The target was a halobacterial output domain-containing protein from Halobacteria, possibly just one domain of it: MTRTDLLTEVVKAVAAADGVEPSAVEPLHEYIDPEVLYRLDGVENDTEWRFTFRYGTHYVTISHDSRVVVDGDFHRSERSA

The starting binder was a nanobody: EVQLAESGGGLVEPGGSLRLSCAASGRIFRINSMGWGRQAPGKQRELVATISSGGSTNYVDSVKGRFTISRDNAKNTVYLQMNSLKPEDTAVYYCNALSLYYSGDVVYSWGQGTQVTVSS

A model of the two together, with the target as the first chain:
Amino acid sequence: MTRTDLLTEVVKAVAAADGVEPSAVEPLHEYIDPEVLYRLDGVENDTEWRFTFRYGTHYVTISHDSRVVVDGDFHRSERSA
Amino acid sequence: EVQLAESGGGLVEPGGSLRLSCAASGRIFRINSMGWGRQAPGKQRELVATISSGGSTNYVDSVKGRFTISRDNAKNTVYLQMNSLKPEDTAVYYCNALSLYYSGDVVYSWGQGTQVTVSS
């Protein structure tokens, strides 16, 4: 997943948790420098890892397999599953 | 928890040089990425330079050609050589790290900062 794809997936996940369009989500850079997310690309893929940060009222977790989970609204974001 | 200890800040004339150092310590599995950010008065903190465990570097455009980041993986220490300093480089400089703990958690950490002042 490219840098742009990861940022997009984070915003989409938060939008889904709030039931809004991605354009209505607060700017990511107010909560975390996007360069931090790009640096996660450099973490070796042979190690299981997860990274959690605050985005608005949510906690967003990114893991080594590029999965994005919004655990503050976990039930809403996983409602279709 | 990882501790980050910066040193090397100070007062310098325009055109001068400083070398910042930051040592990381703690019960960590690996430090995947280290870097430097800075915060000037009235501005948001910005990343200035980063270096991966493999030595890949990135810089913001405003410091390219003037600043050089390097690291000593054996000491978990990152350095920032700052040459051709300008008044607009005046800021508190913060060390940062992306650290992998034995739990599998990655933690993004900032140091306490060191003041760099470039007098006009």

The site spanned a helix and a neighboring strand of the target. The helix supplied Glu35, Val36, Arg39 and Leu40, the strand supplied Arg50 and Phe51, and loops added Ile32, Asp33, Val43, Glu44, Thr47, Glu48 and Trp49. The nanobody's CDR3 ran along the strand, with Gly104 and Val106 forming backbone hydrogen bonds to target Arg50, while CDR1 reached toward target Arg39, Val43 and Glu44.

Every structure here, and every gain, loss or tie, was computed rather than measured. Each step mutated the parent, meaning the best nanobody so far. Residues are numbered sequentially along each chain, not by an antibody scheme.

Step 1 changed threonine 50 to glycine in CDR2, along with leucine 100 to arginine and aspartate 105 to threonine in CDR3. The predicted effect was strongly negative, and the variant could not be placed reliably on the target. In the parent, Thr50 lay against target Arg39, Leu100 covered target Thr47 and Trp49, and Asp105 formed a salt bridge with target Arg50. Giving up that charge pair while bringing a new positive charge nearby may have been costly.

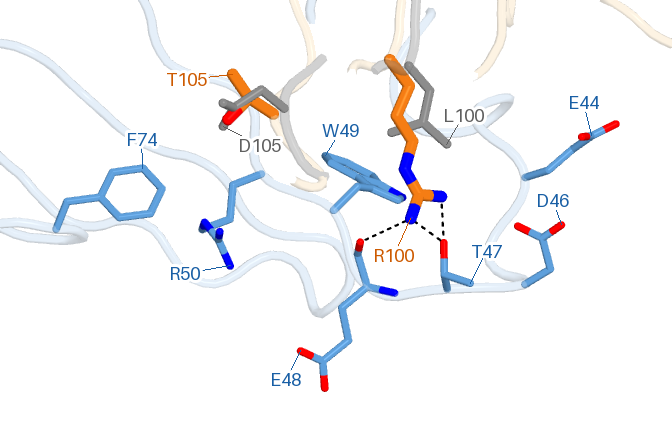
Leucine 100 to arginine and aspartate 105 to threonine near target Thr47, Trp49 and Arg50, with old side chains gray, new ones orange and target residues blue. The close-ups each come from a single predicted structure, whose polar contacts are dashed; the text goes by what most predictions agree on, which may be fewer bonds.

Step 2 made a single CDR3 mutation, asparagine 96 to arginine. It was predicted to weaken binding sharply and left no trustworthy model of the complex. Asn96 had hydrogen-bonded to target Arg39, so a likely explanation is that a long, positive side chain crowded and repelled its former partner.

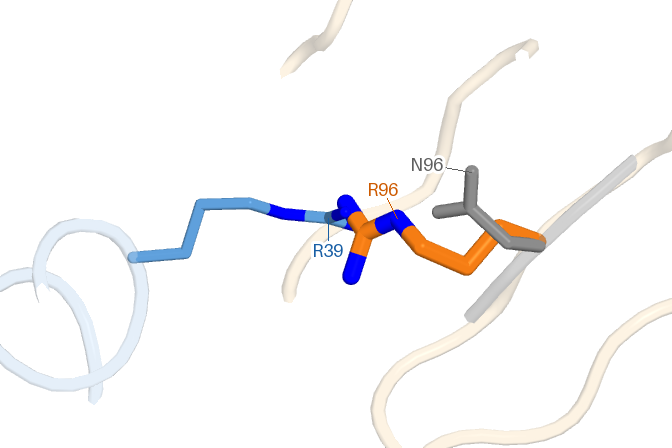
Asparagine 96 to arginine beside target Arg39, laid onto the parent's pose.

Step 3 combined asparagine 32 to phenylalanine and glycine 35 to tryptophan in CDR1 with valine 106 to tryptophan in CDR3. Predicted binding fell steeply, and the binding geometry became uncertain. Asn32 had touched target Val43, Gly35 had only grazed target Arg39, and Val106 had nestled against target Trp49, Arg50 and Phe51. Three large rings at once may have been more than the interface could hold.

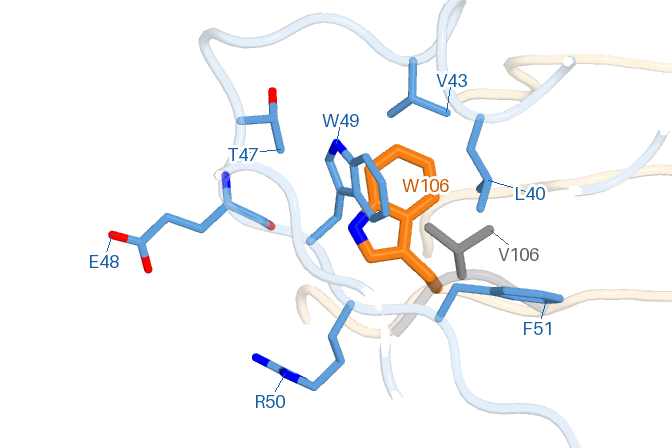
Valine 106 to tryptophan, overlaid on the parent's pose among target Leu40, Trp49, Arg50 and Phe51.

In step 4, the mutations were arginine 30 to serine in CDR1, and glycine 104 to threonine and tyrosine 108 to phenylalanine in CDR3. Together they were predicted to weaken binding greatly. Serine could not reproduce Arg30's salt bridge to target Glu44 and might also miss its hydrogen bond to target Thr47. Phenylalanine retained the ring that Tyr108 had set against target Val36 and Phe51, but without a dependable structure, the loss could not be traced.

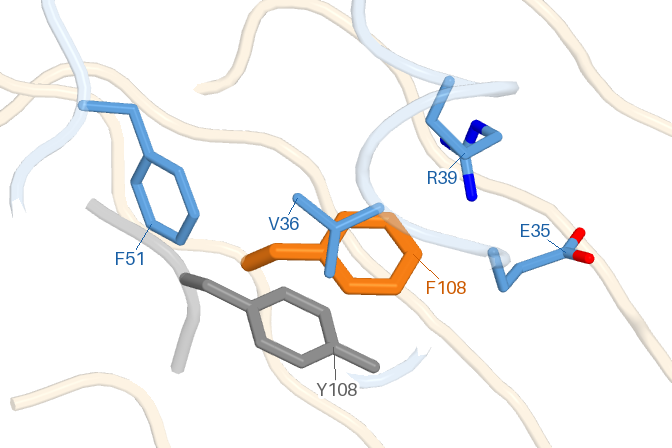
Tyrosine 108 to phenylalanine near target Val36, Arg39 and Phe51.

Step 5 took serine 33 to glutamine in CDR1, glycine 104 to threonine and valine 106 to tryptophan. The predicted effect was negative, and the nanobody shifted on the target. Along the strand, Thr104 added a hydrogen bond to the backbone of target Glu48, and Trp106 and Tyr108 made backbone bonds with target Thr52. CDR1, however, came loose. Gln33 lacked serine's hydrogen bond to target Arg39, Arg30 left target Glu44 and Thr47, and Asn32 left target Val43. The extra strand contacts apparently did not make up for this, and the starting design remained the parent.

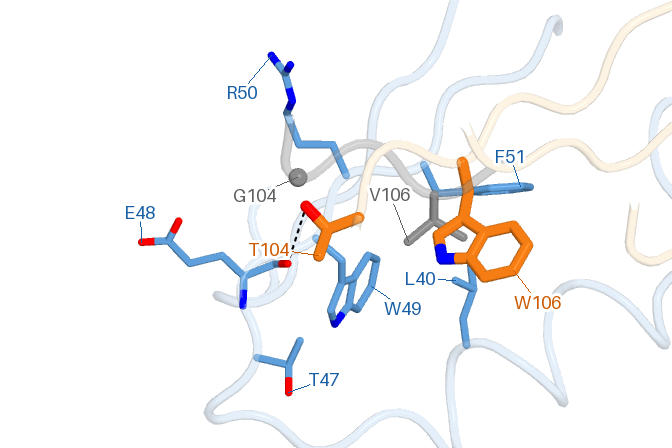
Valine 106 to tryptophan and glycine 104 to threonine along target Glu48, Trp49, Arg50 and Phe51.

Step 6 brought together asparagine 32 to isoleucine, glycine 35 to tryptophan and tyrosine 108 to tryptophan. This set was predicted to strengthen binding and became the new parent. Ile32 offered target Val43 a nonpolar partner. Where glycine had no side chain, Trp35 now lay across target Glu35, Val36 and Arg39. Trp108 kept tyrosine's contacts with target Val36 and Phe51 and extended to target Ile32 and Asp33, while the nanobody's Leu98 picked up target Leu40.

Some contacts disappeared, including the salt bridge from Arg30 to target Glu44 and the hydrogen bond from Asn96 to target Arg39. Broader hydrophobic coverage probably outweighed them, although no single mutation could claim the credit. Trp35 had also appeared in step 3, a reminder that a losing combination can contain a residue that works in other company.

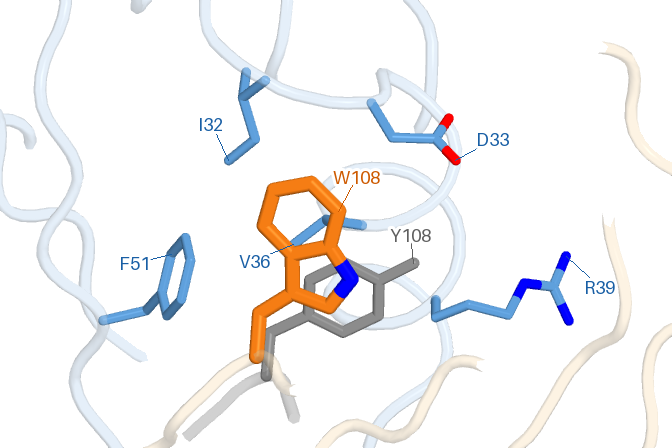
Tyrosine 108 to tryptophan against target Ile32, Asp33, Val36 and Phe51.

Step 7 tested leucine 100 to phenylalanine alone, and predicted binding weakened. The ring kept leucine's contact with target Trp49 and added target Thr47, but the nanobody's Arg30 lost its hydrogen bond to that same threonine. Trp35 also traded target Arg39 for target Asp33. The larger side chain seemed to gain local contact by unsettling other parts of the interface, so Leu100 stayed.

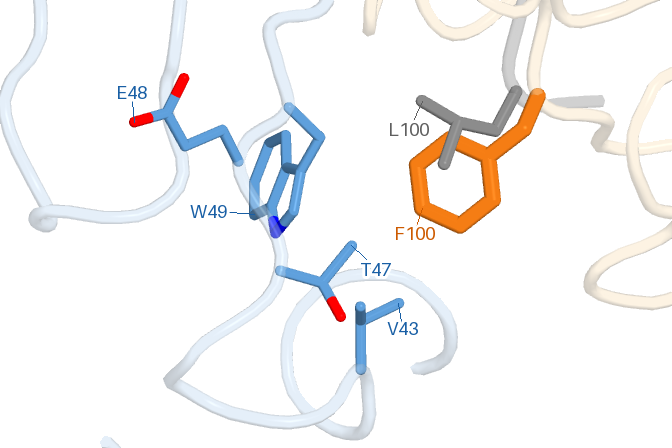
Leucine 100 to phenylalanine beside target Thr47 and Trp49.

Step 8 changed serine 33 to aspartate, leucine 100 to tyrosine and valine 106 to alanine. The result was a large predicted loss, with no convincing bound arrangement. Aspartate might have seemed a natural partner for target Arg39, which Ser33 touched. But tyrosine again put a ring at position 100, and alanine trimmed a valine that contacted target Leu40, Trp49, Arg50 and Phe51, possibly leaving a gap in the middle of the interface.

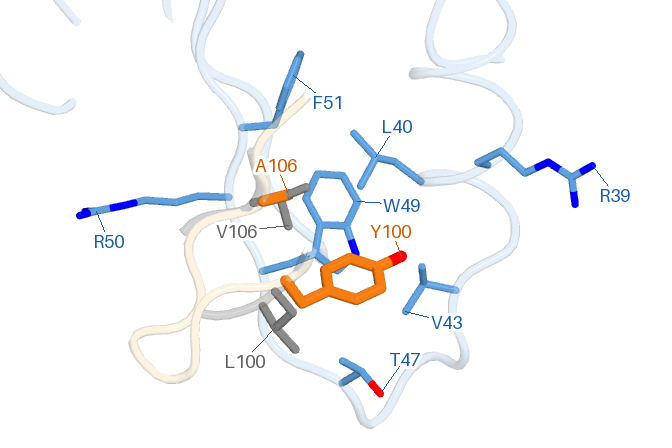
Valine 106 to alanine and leucine 100 to tyrosine near target Leu40, Trp49 and Phe51.

Step 9 introduced tryptophan 35 to tyrosine, threonine 50 to tryptophan and, in CDR3, leucine 98 to glutamine. The predicted effect was heavily negative, and no clear docking position emerged. All three positions faced the target's helix. Leu98 had rested on target Val36, Arg39 and Leu40, a largely greasy surface that would offer a polar amide little. Shrinking the ring at 35 and adding one at 50 could also have spoiled the fit around target Glu35 and Arg39.

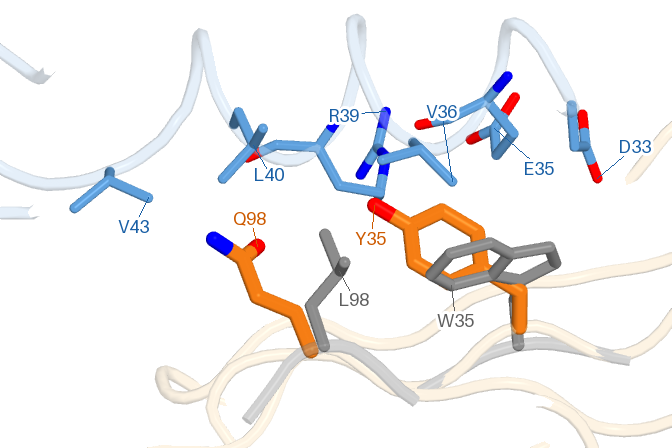
Tryptophan 35 to tyrosine and leucine 98 to glutamine, laid onto the parent's pose by target Glu35, Val36, Arg39 and Leu40.

Step 10 changed only isoleucine 32 to leucine. The swap was predicted to strengthen binding, and it was carried forward. Both residues packed against target Val43, so the contacts alone did not explain the gain. Leucine is the same size but branches one carbon farther from the backbone, which may have suited the local shape better.

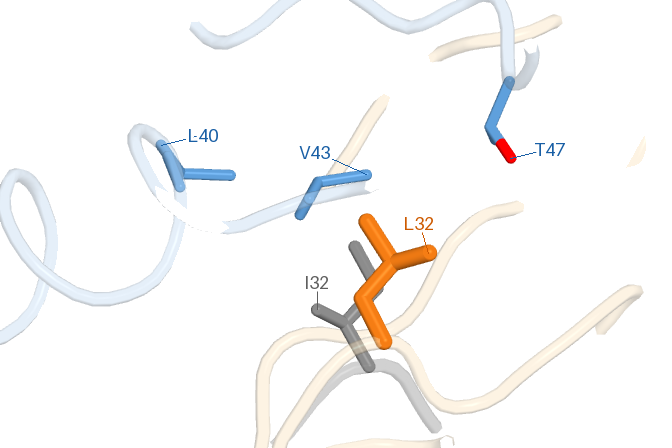
Isoleucine 32 to leucine near target Leu40, Val43 and Thr47.

Step 11 combined leucine 32 to isoleucine, glycine 104 to leucine and tryptophan 108 to tyrosine. Its predicted effect was negative. Ile32 now only brushed target Leu40 and Val43, and Tyr108 kept target Val36 and Phe51 but no longer reached target Ile32 and Asp33. Leu104 added packing on target Glu48 and Arg50, while neighboring Ser103 lost its hydrogen bond to that arginine. The outcome was consistent with the earlier gains, since two retained residues had been reverted.

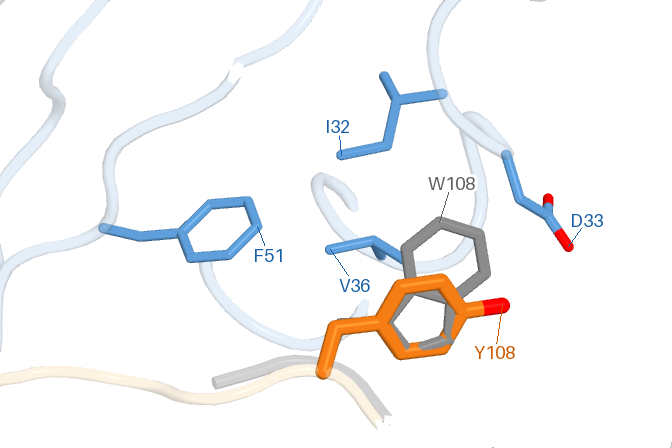
Tryptophan 108 to tyrosine near target Ile32, Asp33, Val36 and Phe51.

Step 12 took threonine 50 to tyrosine, glycine 104 to tryptophan and aspartate 105 to glutamine. These mutations were predicted to weaken binding substantially. Tyr50 still lay against target Arg39, and Trp104 kept the backbone bond to target Arg50 while packing against it. Neutral Gln105, though, hardly reached that arginine, and the salt bridge was gone. So were the contacts from Leu32 to target Val43, Leu100 to target Trp49 and Ser103 to target Arg50, suggesting a wider loosening.

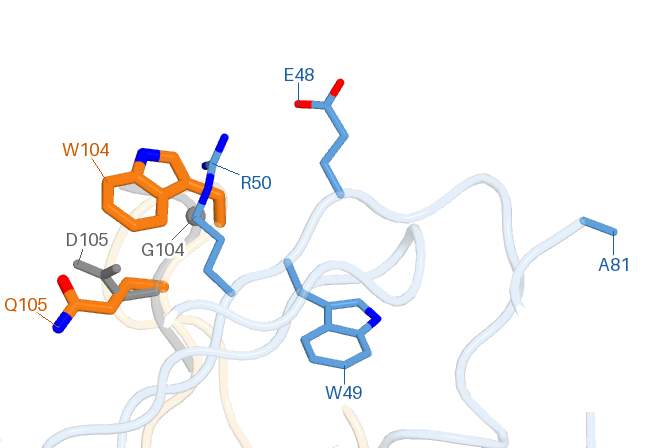
Glycine 104 to tryptophan and aspartate 105 to glutamine beside target Glu48, Trp49 and Arg50.

Step 13 changed phenylalanine 29 to serine in CDR1, with tyrosine 101 to leucine and glycine 104 to arginine in CDR3. The predicted effect was positive, and all three passed into the parent. Positions 29 and 101 had no consistent contact with the target before or after. Arg104 preserved the backbone pairing with target Arg50 and added a hydrogen bond to the backbone of target Glu48. That was the visible difference, but the other two mutations could have helped indirectly, perhaps through loop shape.

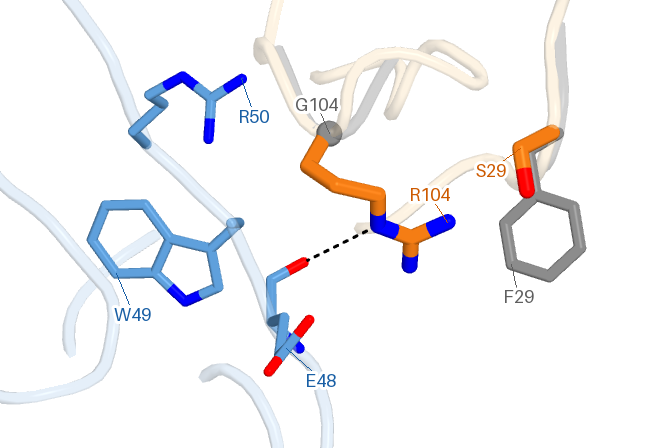
Glycine 104 to arginine and phenylalanine 29 to serine, shown with target Glu48, Trp49 and Arg50.

In step 14, the mutations were glycine 54 to alanine in CDR2, leucine 98 to proline and leucine 100 to isoleucine. Binding was predicted to be much weaker, and the complex could not be modelled with confidence. The two leucines had covered target Arg39, Leu40 and Trp49, whereas Gly54 merely skimmed target Glu44. Proline was a plausible culprit because it shortens the side chain and constrains the backbone, potentially redirecting CDR3.

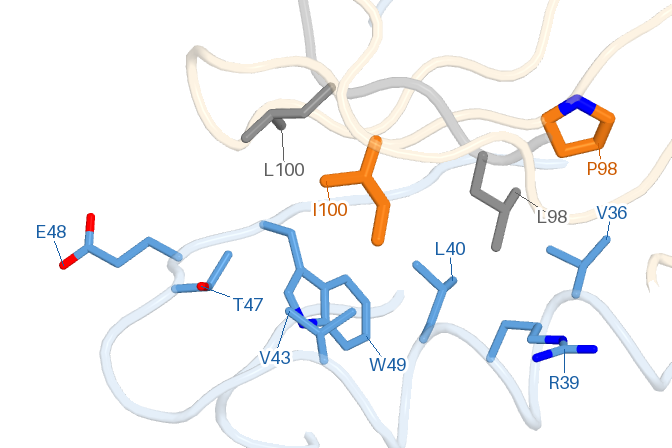
Leucine 100 to isoleucine and leucine 98 to proline near target Arg39, Leu40 and Trp49.

Step 15 tried glycine 54 to histidine by itself. The predicted effect was neutral, and the parent was kept. Histidine made only glancing contact with target Glu44, just as glycine had. This position at the rim appeared to have room for a side chain but little for it to do.

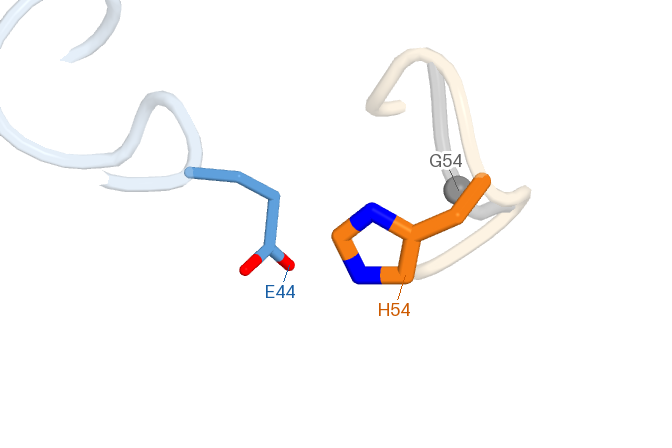
Glycine 54 to histidine near target Glu44, with the parent laid onto the variant's pose.

Step 16 combined leucine 32 to tyrosine, leucine 98 to phenylalanine and serine 103 to glycine in CDR3. Predicted binding dropped a long way, leaving the nanobody's placement unresolved. The leucines had fitted against target Val43, Arg39 and Leu40, where rigid rings may have been too bulky. Glycine could also have made the loop more flexible just where Ser103 had formed a backbone hydrogen bond to target Arg50.

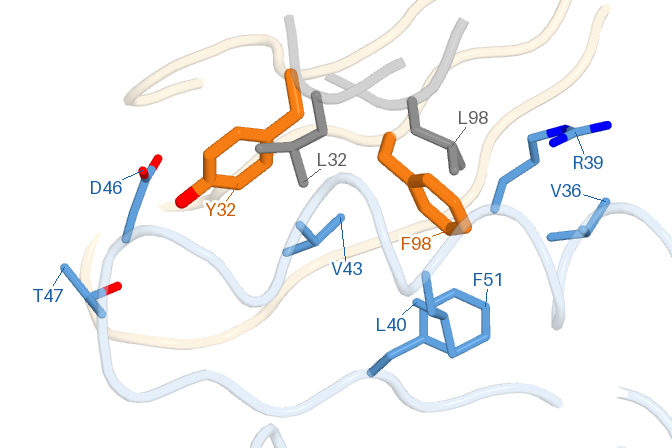
Leucine 98 to phenylalanine and leucine 32 to tyrosine near target Arg39, Leu40 and Val43.

Step 17 changed aspartate 105 to alanine and nothing else. That was predicted to weaken binding severely, with no credible pose remaining. Asp105 had both packed against target Arg50 and paired with its positive charge, and a methyl group cannot supply that pairing. This isolated result suggested that losing the same salt bridge had contributed to the declines in steps 1 and 12.

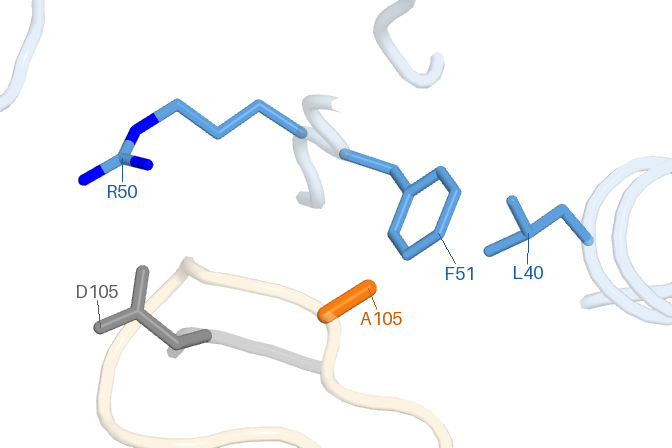
Aspartate 105 to alanine, shown with target Leu40, Arg50 and Phe51.

Step 18 took arginine 104 to lysine. Predicted binding was essentially unchanged, and arginine stayed. Lysine kept the backbone bond to target Arg50 but packed against target Glu48 instead of hydrogen-bonding to its backbone. That particular bond therefore seemed dispensable, and either long, positive side chain could serve beside the acidic residue.

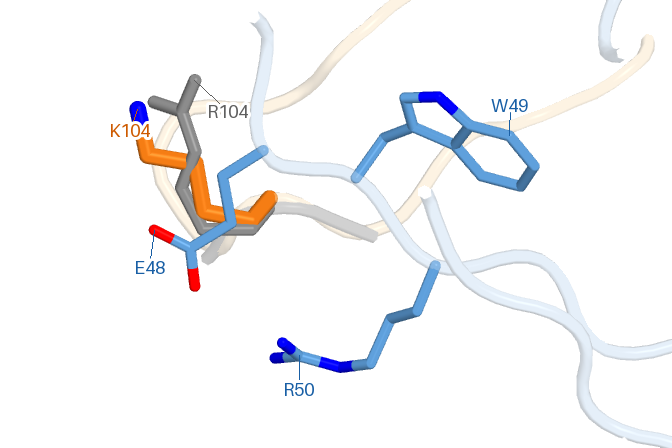
Arginine 104 to lysine along target Glu48, Trp49 and Arg50.

Step 19 changed tryptophan 35 to tyrosine, leucine 98 to phenylalanine and tryptophan 108 to lysine. The predicted effect was strongly negative. Tyr35 held on to target Arg39 but lost target Glu35 and Val36, and the framework's Leu47 also left target Glu35. Lys108 still touched target Val36 and Phe51 but no longer covered target Ile32 and Asp33. Phe98 gained target Val36 and Phe51 while giving up target Arg39, which apparently could not replace the surface the two tryptophans had covered.

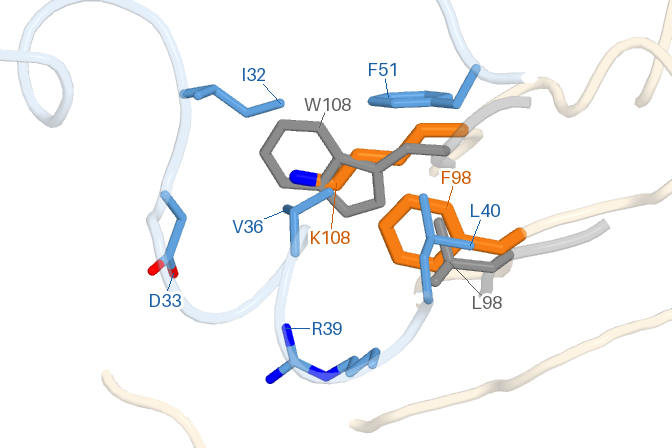
Tryptophan 108 to lysine and leucine 98 to phenylalanine near target Ile32, Val36, Leu40 and Phe51.

The best design overall was the one from step 13: EVQLAESGGGLVEPGGSLRLSCAASGRISRILSMWWGRQAPGKQRELVATISSGGSTNYVDSVKGRFTISRDNAKNTVYLQMNSLKPEDTAVYYCNALSLLYSRDVVWSWGQGTQVTVSS

It differed from the start at Ser29, Leu32, Trp35, Leu101, Arg104 and Trp108. Its predicted binding was far stronger than the starting nanobody's, and its interface was modelled with confidence. That model also showed a salt bridge from framework Arg45 to target Asp33 and a hydrogen bond from Ser53 in CDR2 to target Glu44.

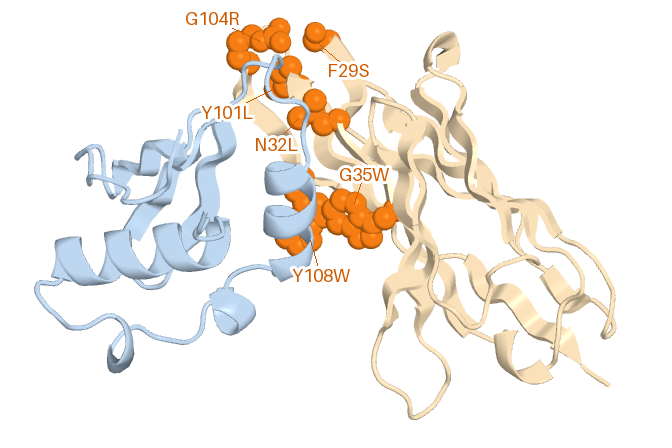
The final complex, with the target pale blue, the nanobody pale orange and the side chains that differ from the start as orange spheres.

Along this target's strand, the predictions favored a CDR3 that pairs its backbone with target Arg50 through positions 104 and 106 and offers that arginine a negative charge from Asp105. Position 104 did equally well with arginine or lysine beside target Glu48. Over the helix and the adjoining loop, the favored designs carried broad aromatic surfaces, with Trp35 across target Glu35, Val36 and Arg39, and Trp108 over target Ile32, Asp33, Val36 and Phe51. The evidence for those two rings came from combined mutations.

Elsewhere, the predictions favored medium-sized aliphatic side chains: Leu32 on target Val43, Leu98 on target Arg39 and Leu40, Leu100 on target Trp49, and Val106 among target Leu40, Trp49 and Phe51. Every variant with a ring at one of those positions was predicted to bind less well, though only position 100 was tested that way alone. The clearest things to avoid, by these predictions, were removing the acid at 105, placing arginine at 96 opposite target Arg39, and enlarging Leu100 to phenylalanine.